Side-chain choices for a minibinder against a DUF2591 protein

A loop arginine is the most distinctive residue at this site on a DUF2591 domain-containing protein from Pseudomonadota. It lies between a patch of isoleucine, valine and proline side chains and a more polar stretch of strands.

Target sequence: MAYQLHIERDPSISLDEWRAAILGQASLKEDEHPVTSVNPVTGERISIPGRPGDVAVLVDGEWIKAFSWNQGRASFNAPRNLSAVDPTMAAAMQLAVALSAVIRGDEGEVYPLAG

Starting binder, 94 residues: SEEEWKDEAEDEFRAEMKNMFELFEMFPKKVEKMASKEEARKYIEKYRGYFEQFDKDVKDFYKLLEEGDEKELKEFLEKVKEHIREARESLEND

In silico complex, binder last:
């Protein structure tokens, strides 16, 4: 089960602010394409629909969908390495700084925005 | 509002679908490690119920999003999380 982290702020982050922050980061892009996989046992094709504010991170030459935006905050699955060494965590830290937001886990803990 | 809880539910279910996709990637790798085709077949049959339930969960989510209420959908999402957790734990203990 994935643990989620959130980029959040009071007042909430509008979709326009989110998009503007993404445009300022070369390693990020909006990506509303669905993600599709096949159930290996049944053969059923299943797609995760895209939504406004979905964002991909450039990781080792590949674009990997990592962030979603919903109702004034962004969310992403906690990477194994919660430091700036991880490309997703580094992007989250940079976005939080740009938006004057915090990174908070599902249990309410706040993460540093550097290191 | 109805738009808010449905949007939250869809976002939450999308996170659970990512968890399902991790299992979709993991399972074939486990099957490849079996010593024989007969062992692989038995392994697949052991997990068939879990993977068929994942198909049903996706269909049921969208039906419930359209036809259900907030309480029903939240209870359903907890069941989906349980289905995924049970499958992952079983795979990791094998």

Every structure and outcome here is computed, with no input from binding experiments.

The binder's helix 1 runs past that arginine, R51, with its early residues near target S68, N70 and Q71. Further along, binder M17, F21, F24 and F27 cover the patch around target I48, I46 and P40. Helix 2 meets the target between N39 and I46, and helix 3 approaches its N-terminus. All replacements are in the binder.

1. R14K + F27T gives a large predicted loss against the starting design. In helix 1, lysine keeps R14's hydrogen bond to the target's P49 backbone but loses the salt bridge to D54. Threonine only grazes target P40, whereas phenylalanine covers P40 and V41. Either replacement could be responsible, and neither is kept.

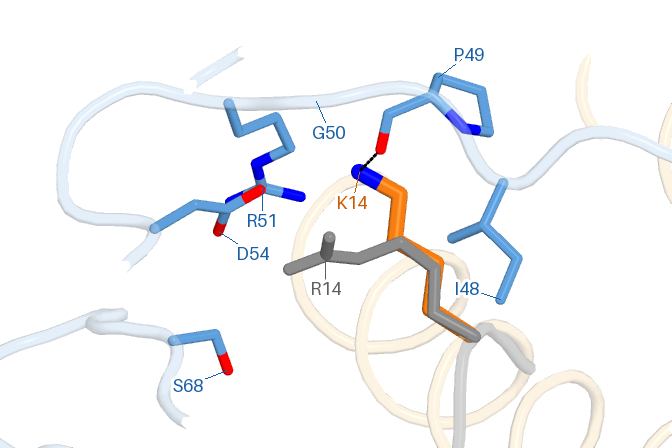
R14K beside target I48, P49, R51 and D54, with the old side chain gray, the new one orange and the target's residues blue. The close-ups each come from a single predicted structure, whose polar contacts are dashed; the discussion ignores those that don't recur across predictions.

2. A15N leaves predicted binding about the same. This helix 1 alanine hardly reaches target Q4, while asparagine hydrogen-bonds to it. The new bond may only repay the cost of taking two polar groups out of water, and the starting design stays.

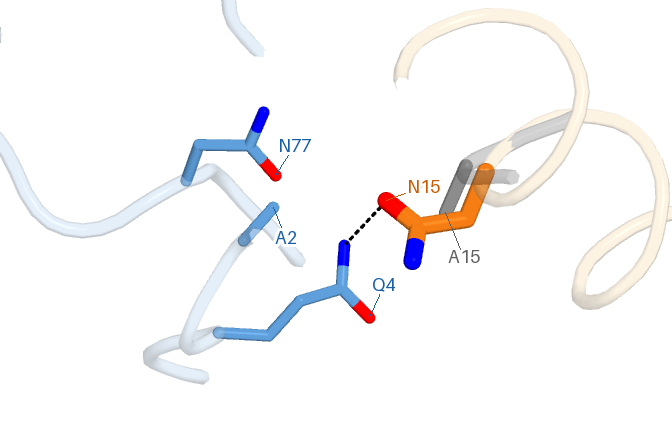
A15N with target A2, Q4 and N77.

3. E4R + P28G makes no real difference to predicted binding. Early in helix 1, arginine keeps the backbone hydrogen bond to target Q71 and adds another bond to it. At the far end, glycine gives up most of proline's contact with target P40. The effects could be small or could cancel.

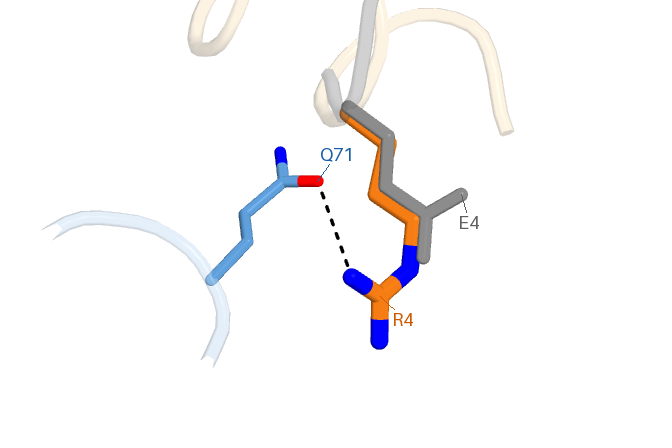
E4R next to target Q71.

4. D55Y is about as likely to bind as the start, by the model. The helix 2 aspartate hydrogen-bonds to target N39 and T42 but sits near the negative E44. Tyrosine trades those bonds and that likely repulsion for packing against target E44 and I46, apparently an even exchange.

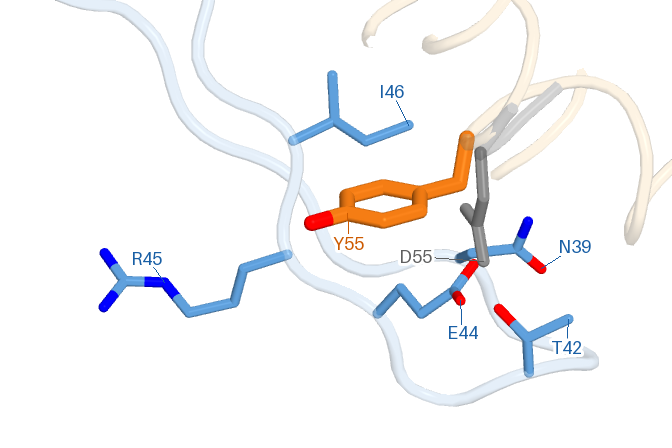
D55Y among target N39, T42, E44 and I46.

5. E10Y is predicted to be neutral. The helix 1 glutamate just brushes target R51, while tyrosine rests against both P49 and R51. The extra contact brings no evident benefit, so E10 stays.

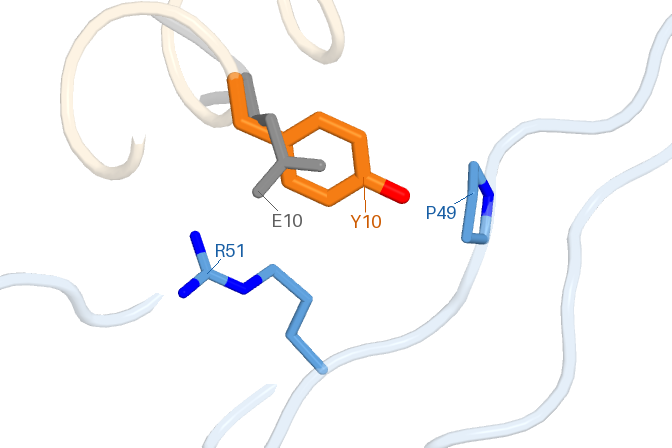
E10Y alongside target P49 and R51.

6. F27Q is predicted to weaken binding. Glutamine finds no lasting contact where the ring lay on target P40 and V41, and neighbouring binder F24 loses its packing on target V38 and N39. This nonpolar loop seems to need a sizeable hydrophobic partner, which would also fit the variant containing F27T.

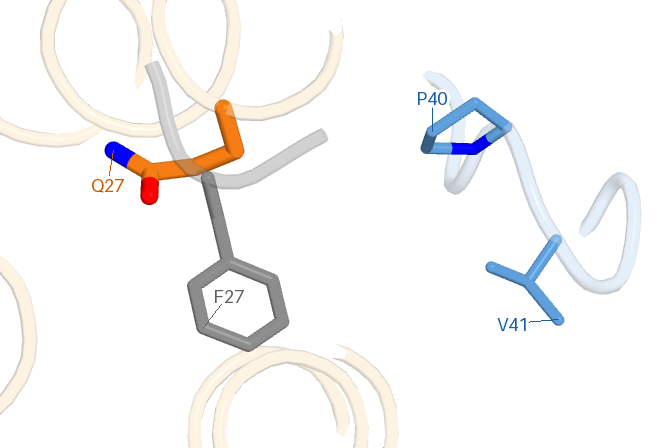
F27Q facing target P40 and V41.

7. E10D makes a poorer predicted binder. Aspartate forms a salt bridge with target R51 that glutamate lacked, but binder D7 loses its own bridge to R51, and binder E4 lets go of target Q71. The new pairing may come at the expense of a better arrangement.

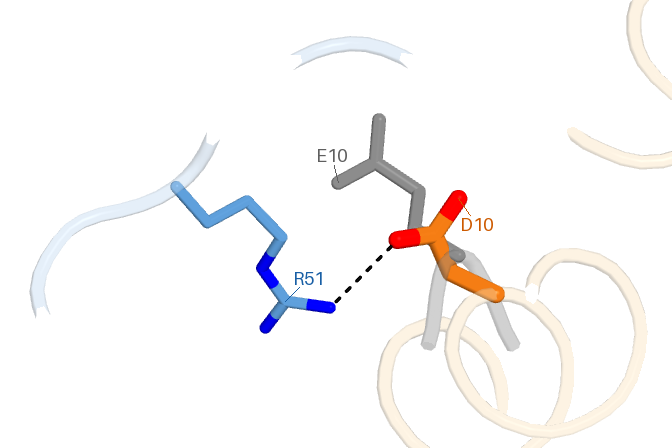
E10D near target R51.

8. R14S brings a predicted loss. Serine keeps only a faint contact with target I48, giving up the D54 salt bridge, the P49 backbone bond and the packing on R51. It is presumably too short to span this loop.

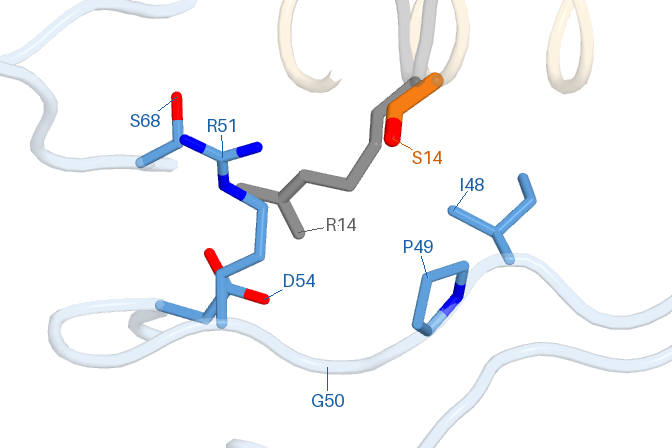
R14S with target I48, P49, R51 and D54.

9. D11S leaves the prediction essentially unchanged. Serine at this helix 1 position still lies against target N70 but drops the hydrogen bond to S68. Binder E8 gains a bond to target N70, which may compensate. The start remains the best design so far.

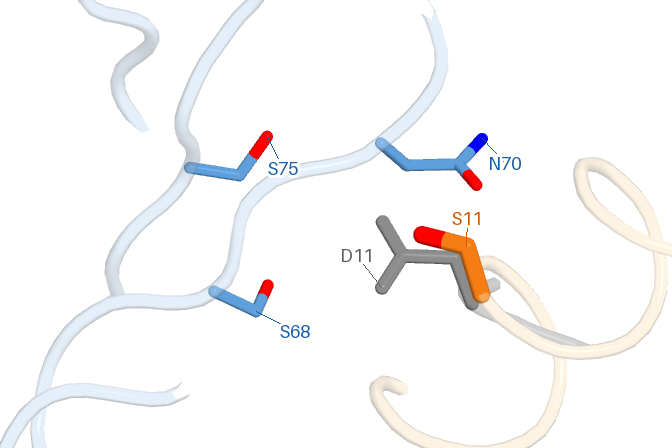
D11S opposite target S68, N70 and S75.

10. E8L is predicted to strengthen binding and becomes the best design so far. The helix 1 glutamate only skims target N70 and Q71, whereas leucine settles against Q71. Even a polar residue like glutamine offers methylene groups for packing, and leucine probably covers them at a lower cost in lost hydration.

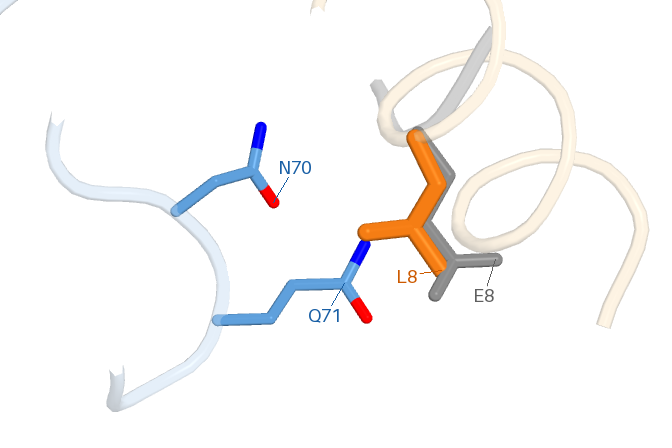
E8L beside target N70 and Q71.

11. N19D + K81L shows no predicted advantage or penalty against the E8L design. In helix 1, aspartate retains the hydrogen bond to target N77 but loses packing on A2. In helix 3, leucine reaches target M1, where lysine has no stable contact in this background. The pair is not carried forward.

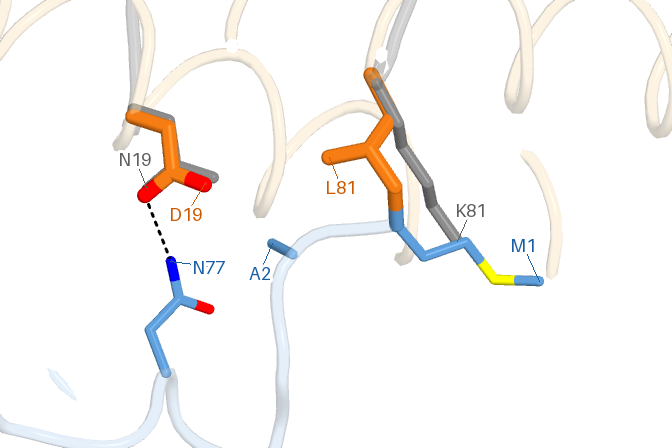
N19D + K81L with target M1, A2 and N77.

12. E10W is less likely to bind than the E8L design, by the model. Tryptophan leans on target P49, replacing glutamate's glancing contacts with P49 and R51. The contacts do not explain the loss, though the earlier tolerance of tyrosine suggests that the larger ring fits less well.

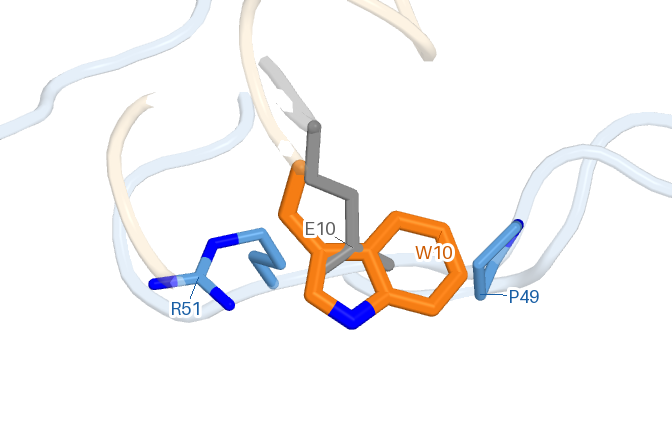
E10W next to target P49 and R51.

13. E16L yields a predicted gain, making E8L + E16L the best design so far. Both side chains at this helix 1 position scarcely touch target A2, so direct packing is no explanation. Binder A15 gains a backbone hydrogen bond to target N77, which may reflect a better-seated helix.

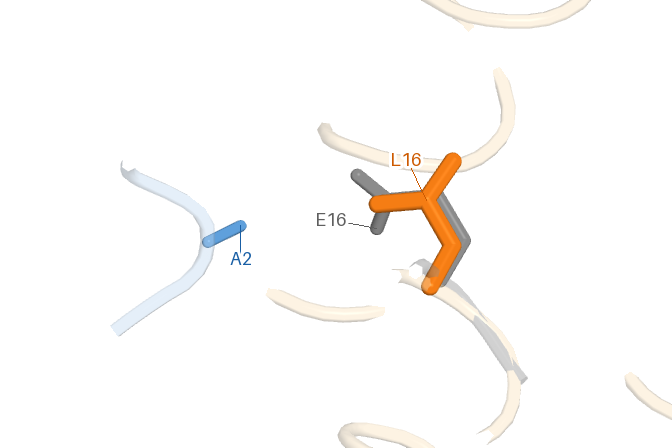
E16L near target A2.

14. R14E is predicted to weaken binding sharply. Glutamate still contacts target I48 and P49, but the P49 backbone bond and D54 salt bridge disappear. An acid might look attractive beside target R51, yet pairing with D54 appears to matter more than relieving repulsion between the arginines.

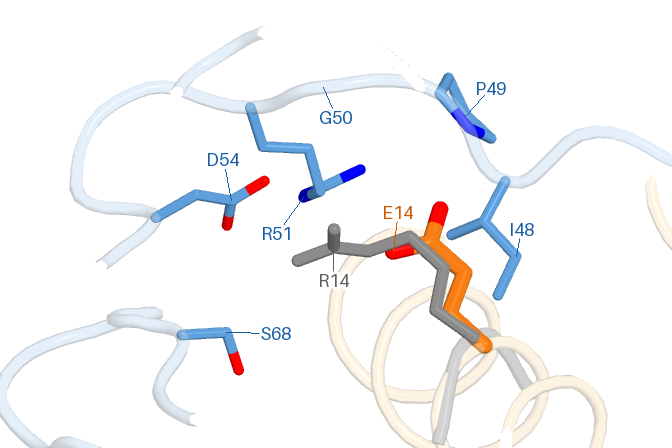
R14E among target I48, P49, R51 and D54.

15. A15N + K81V makes a better predicted binder, and both join E8L + E16L in the best design so far. Asparagine keeps alanine's contacts and adds a hydrogen bond to target Q4. Valine, like lysine, only grazes target A2, but nearby binder I84 now packs against A2 and R85 bonds to its backbone. Binder E12 also gains a backbone bond to target Q4. A15N alone was neutral in the starting design and K81V has no separate test, so the credit cannot be divided.

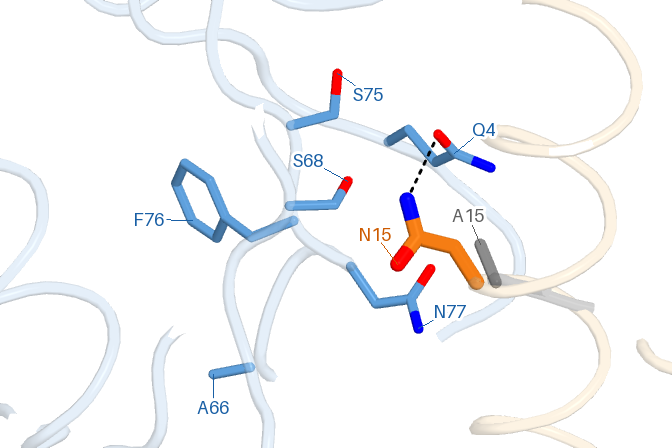
A15N with target Q4, S75, F76 and N77.

16. M17V causes a large predicted loss. Both side chains touch target I48 from helix 1, but with valine, binder E12 and N15 lose their backbone bonds to target Q4 and N77, and binder R14 stops packing on P49. Short, beta-branched and less suited to helices, valine may shift the way the whole helix sits.

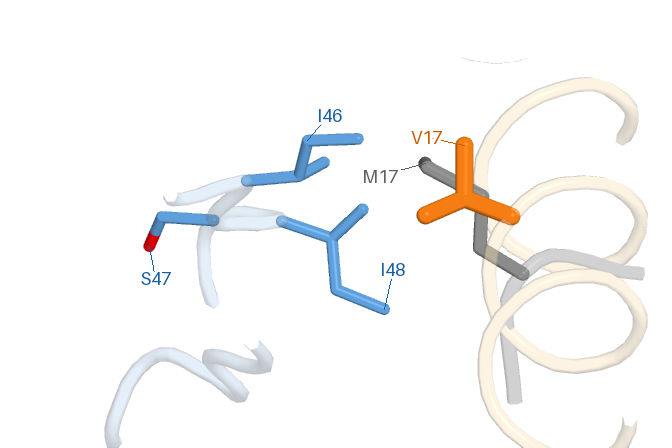
M17V beside target I46, S47 and I48.

17. D11E is far less likely to bind, by the model. Glutamate keeps the contacts with target S68 and N70 and adds a salt bridge to R51. However, binder E12 and N19 lose hydrogen bonds to target Q4 and N77, and binder R14 loses packing on P49. Since serine was tolerated earlier, extra length is the plausible problem.

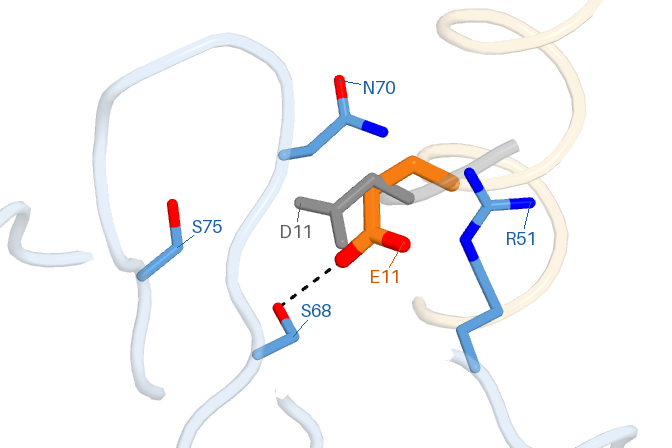
D11E with target R51, S68, N70 and S75.

18. R14P + F51L makes a much poorer predicted binder. No reliable bound arrangement emerges, so the new contacts are unknown. Proline removes the arginine that pairs with target D54 and could distort helix 1, while leucine replaces the helix 2 ring covering target N39, P40 and V41. Their shares of the loss cannot be separated.

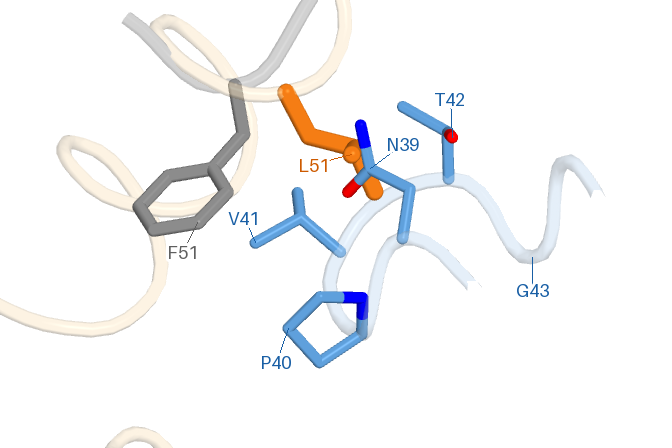
F51L near target N39, P40 and V41, with the variant laid onto the earlier design's pose.

The best design overall is E8L + A15N + E16L + K81V, a far better predicted binder than the start, with a confidently modelled interface.

Final sequence: SEEEWKDLAEDEFRNLMKNMFELFEMFPKKVEKMASKEEARKYIEKYRGYFEQFDKDVKDFYKLLEEGDEKELKEFLEKVVEHIREARESLEND

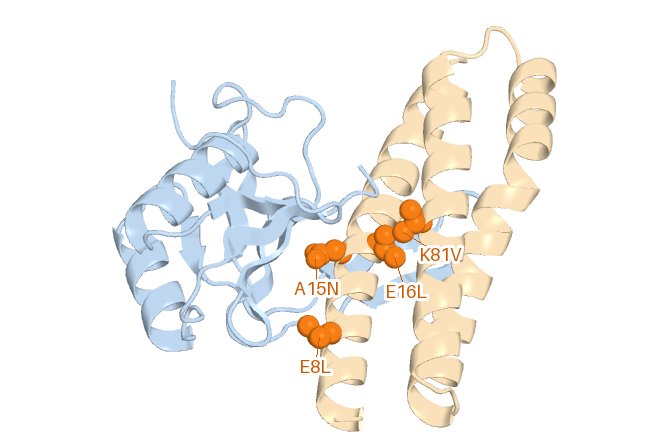
The whole final complex, with the target pale blue, the binder pale orange and the side chains that differ from the start as orange spheres.

Against this target, the predictions favor arginine at binder position 14, reaching both target D54 and the P49 backbone. They also favor methionine over valine at 17, against target I48, and a large hydrophobic side chain at 27, over target P40 and V41. Binder F21, F24, F51 and V58 complete the nonpolar face in the model, although none is tested alone.

Around that core, the predictions prefer leucine to glutamate at binder positions 8 and 16, and a short polar side chain at 11. They favor N15 together with V81, a combination in which helices 1 and 3 both engage the target's N-terminal residues. Position 55 accepts aspartate or tyrosine, and position 10 accepts glutamate or tyrosine.

The changes to avoid, by the model, are replacing R14, putting valine at 17, making 27 polar, lengthening 11, and using aspartate or tryptophan at 10. A new salt bridge to target R51 deserves particular caution: both variants that form one lose contacts elsewhere and are poorer predicted binders.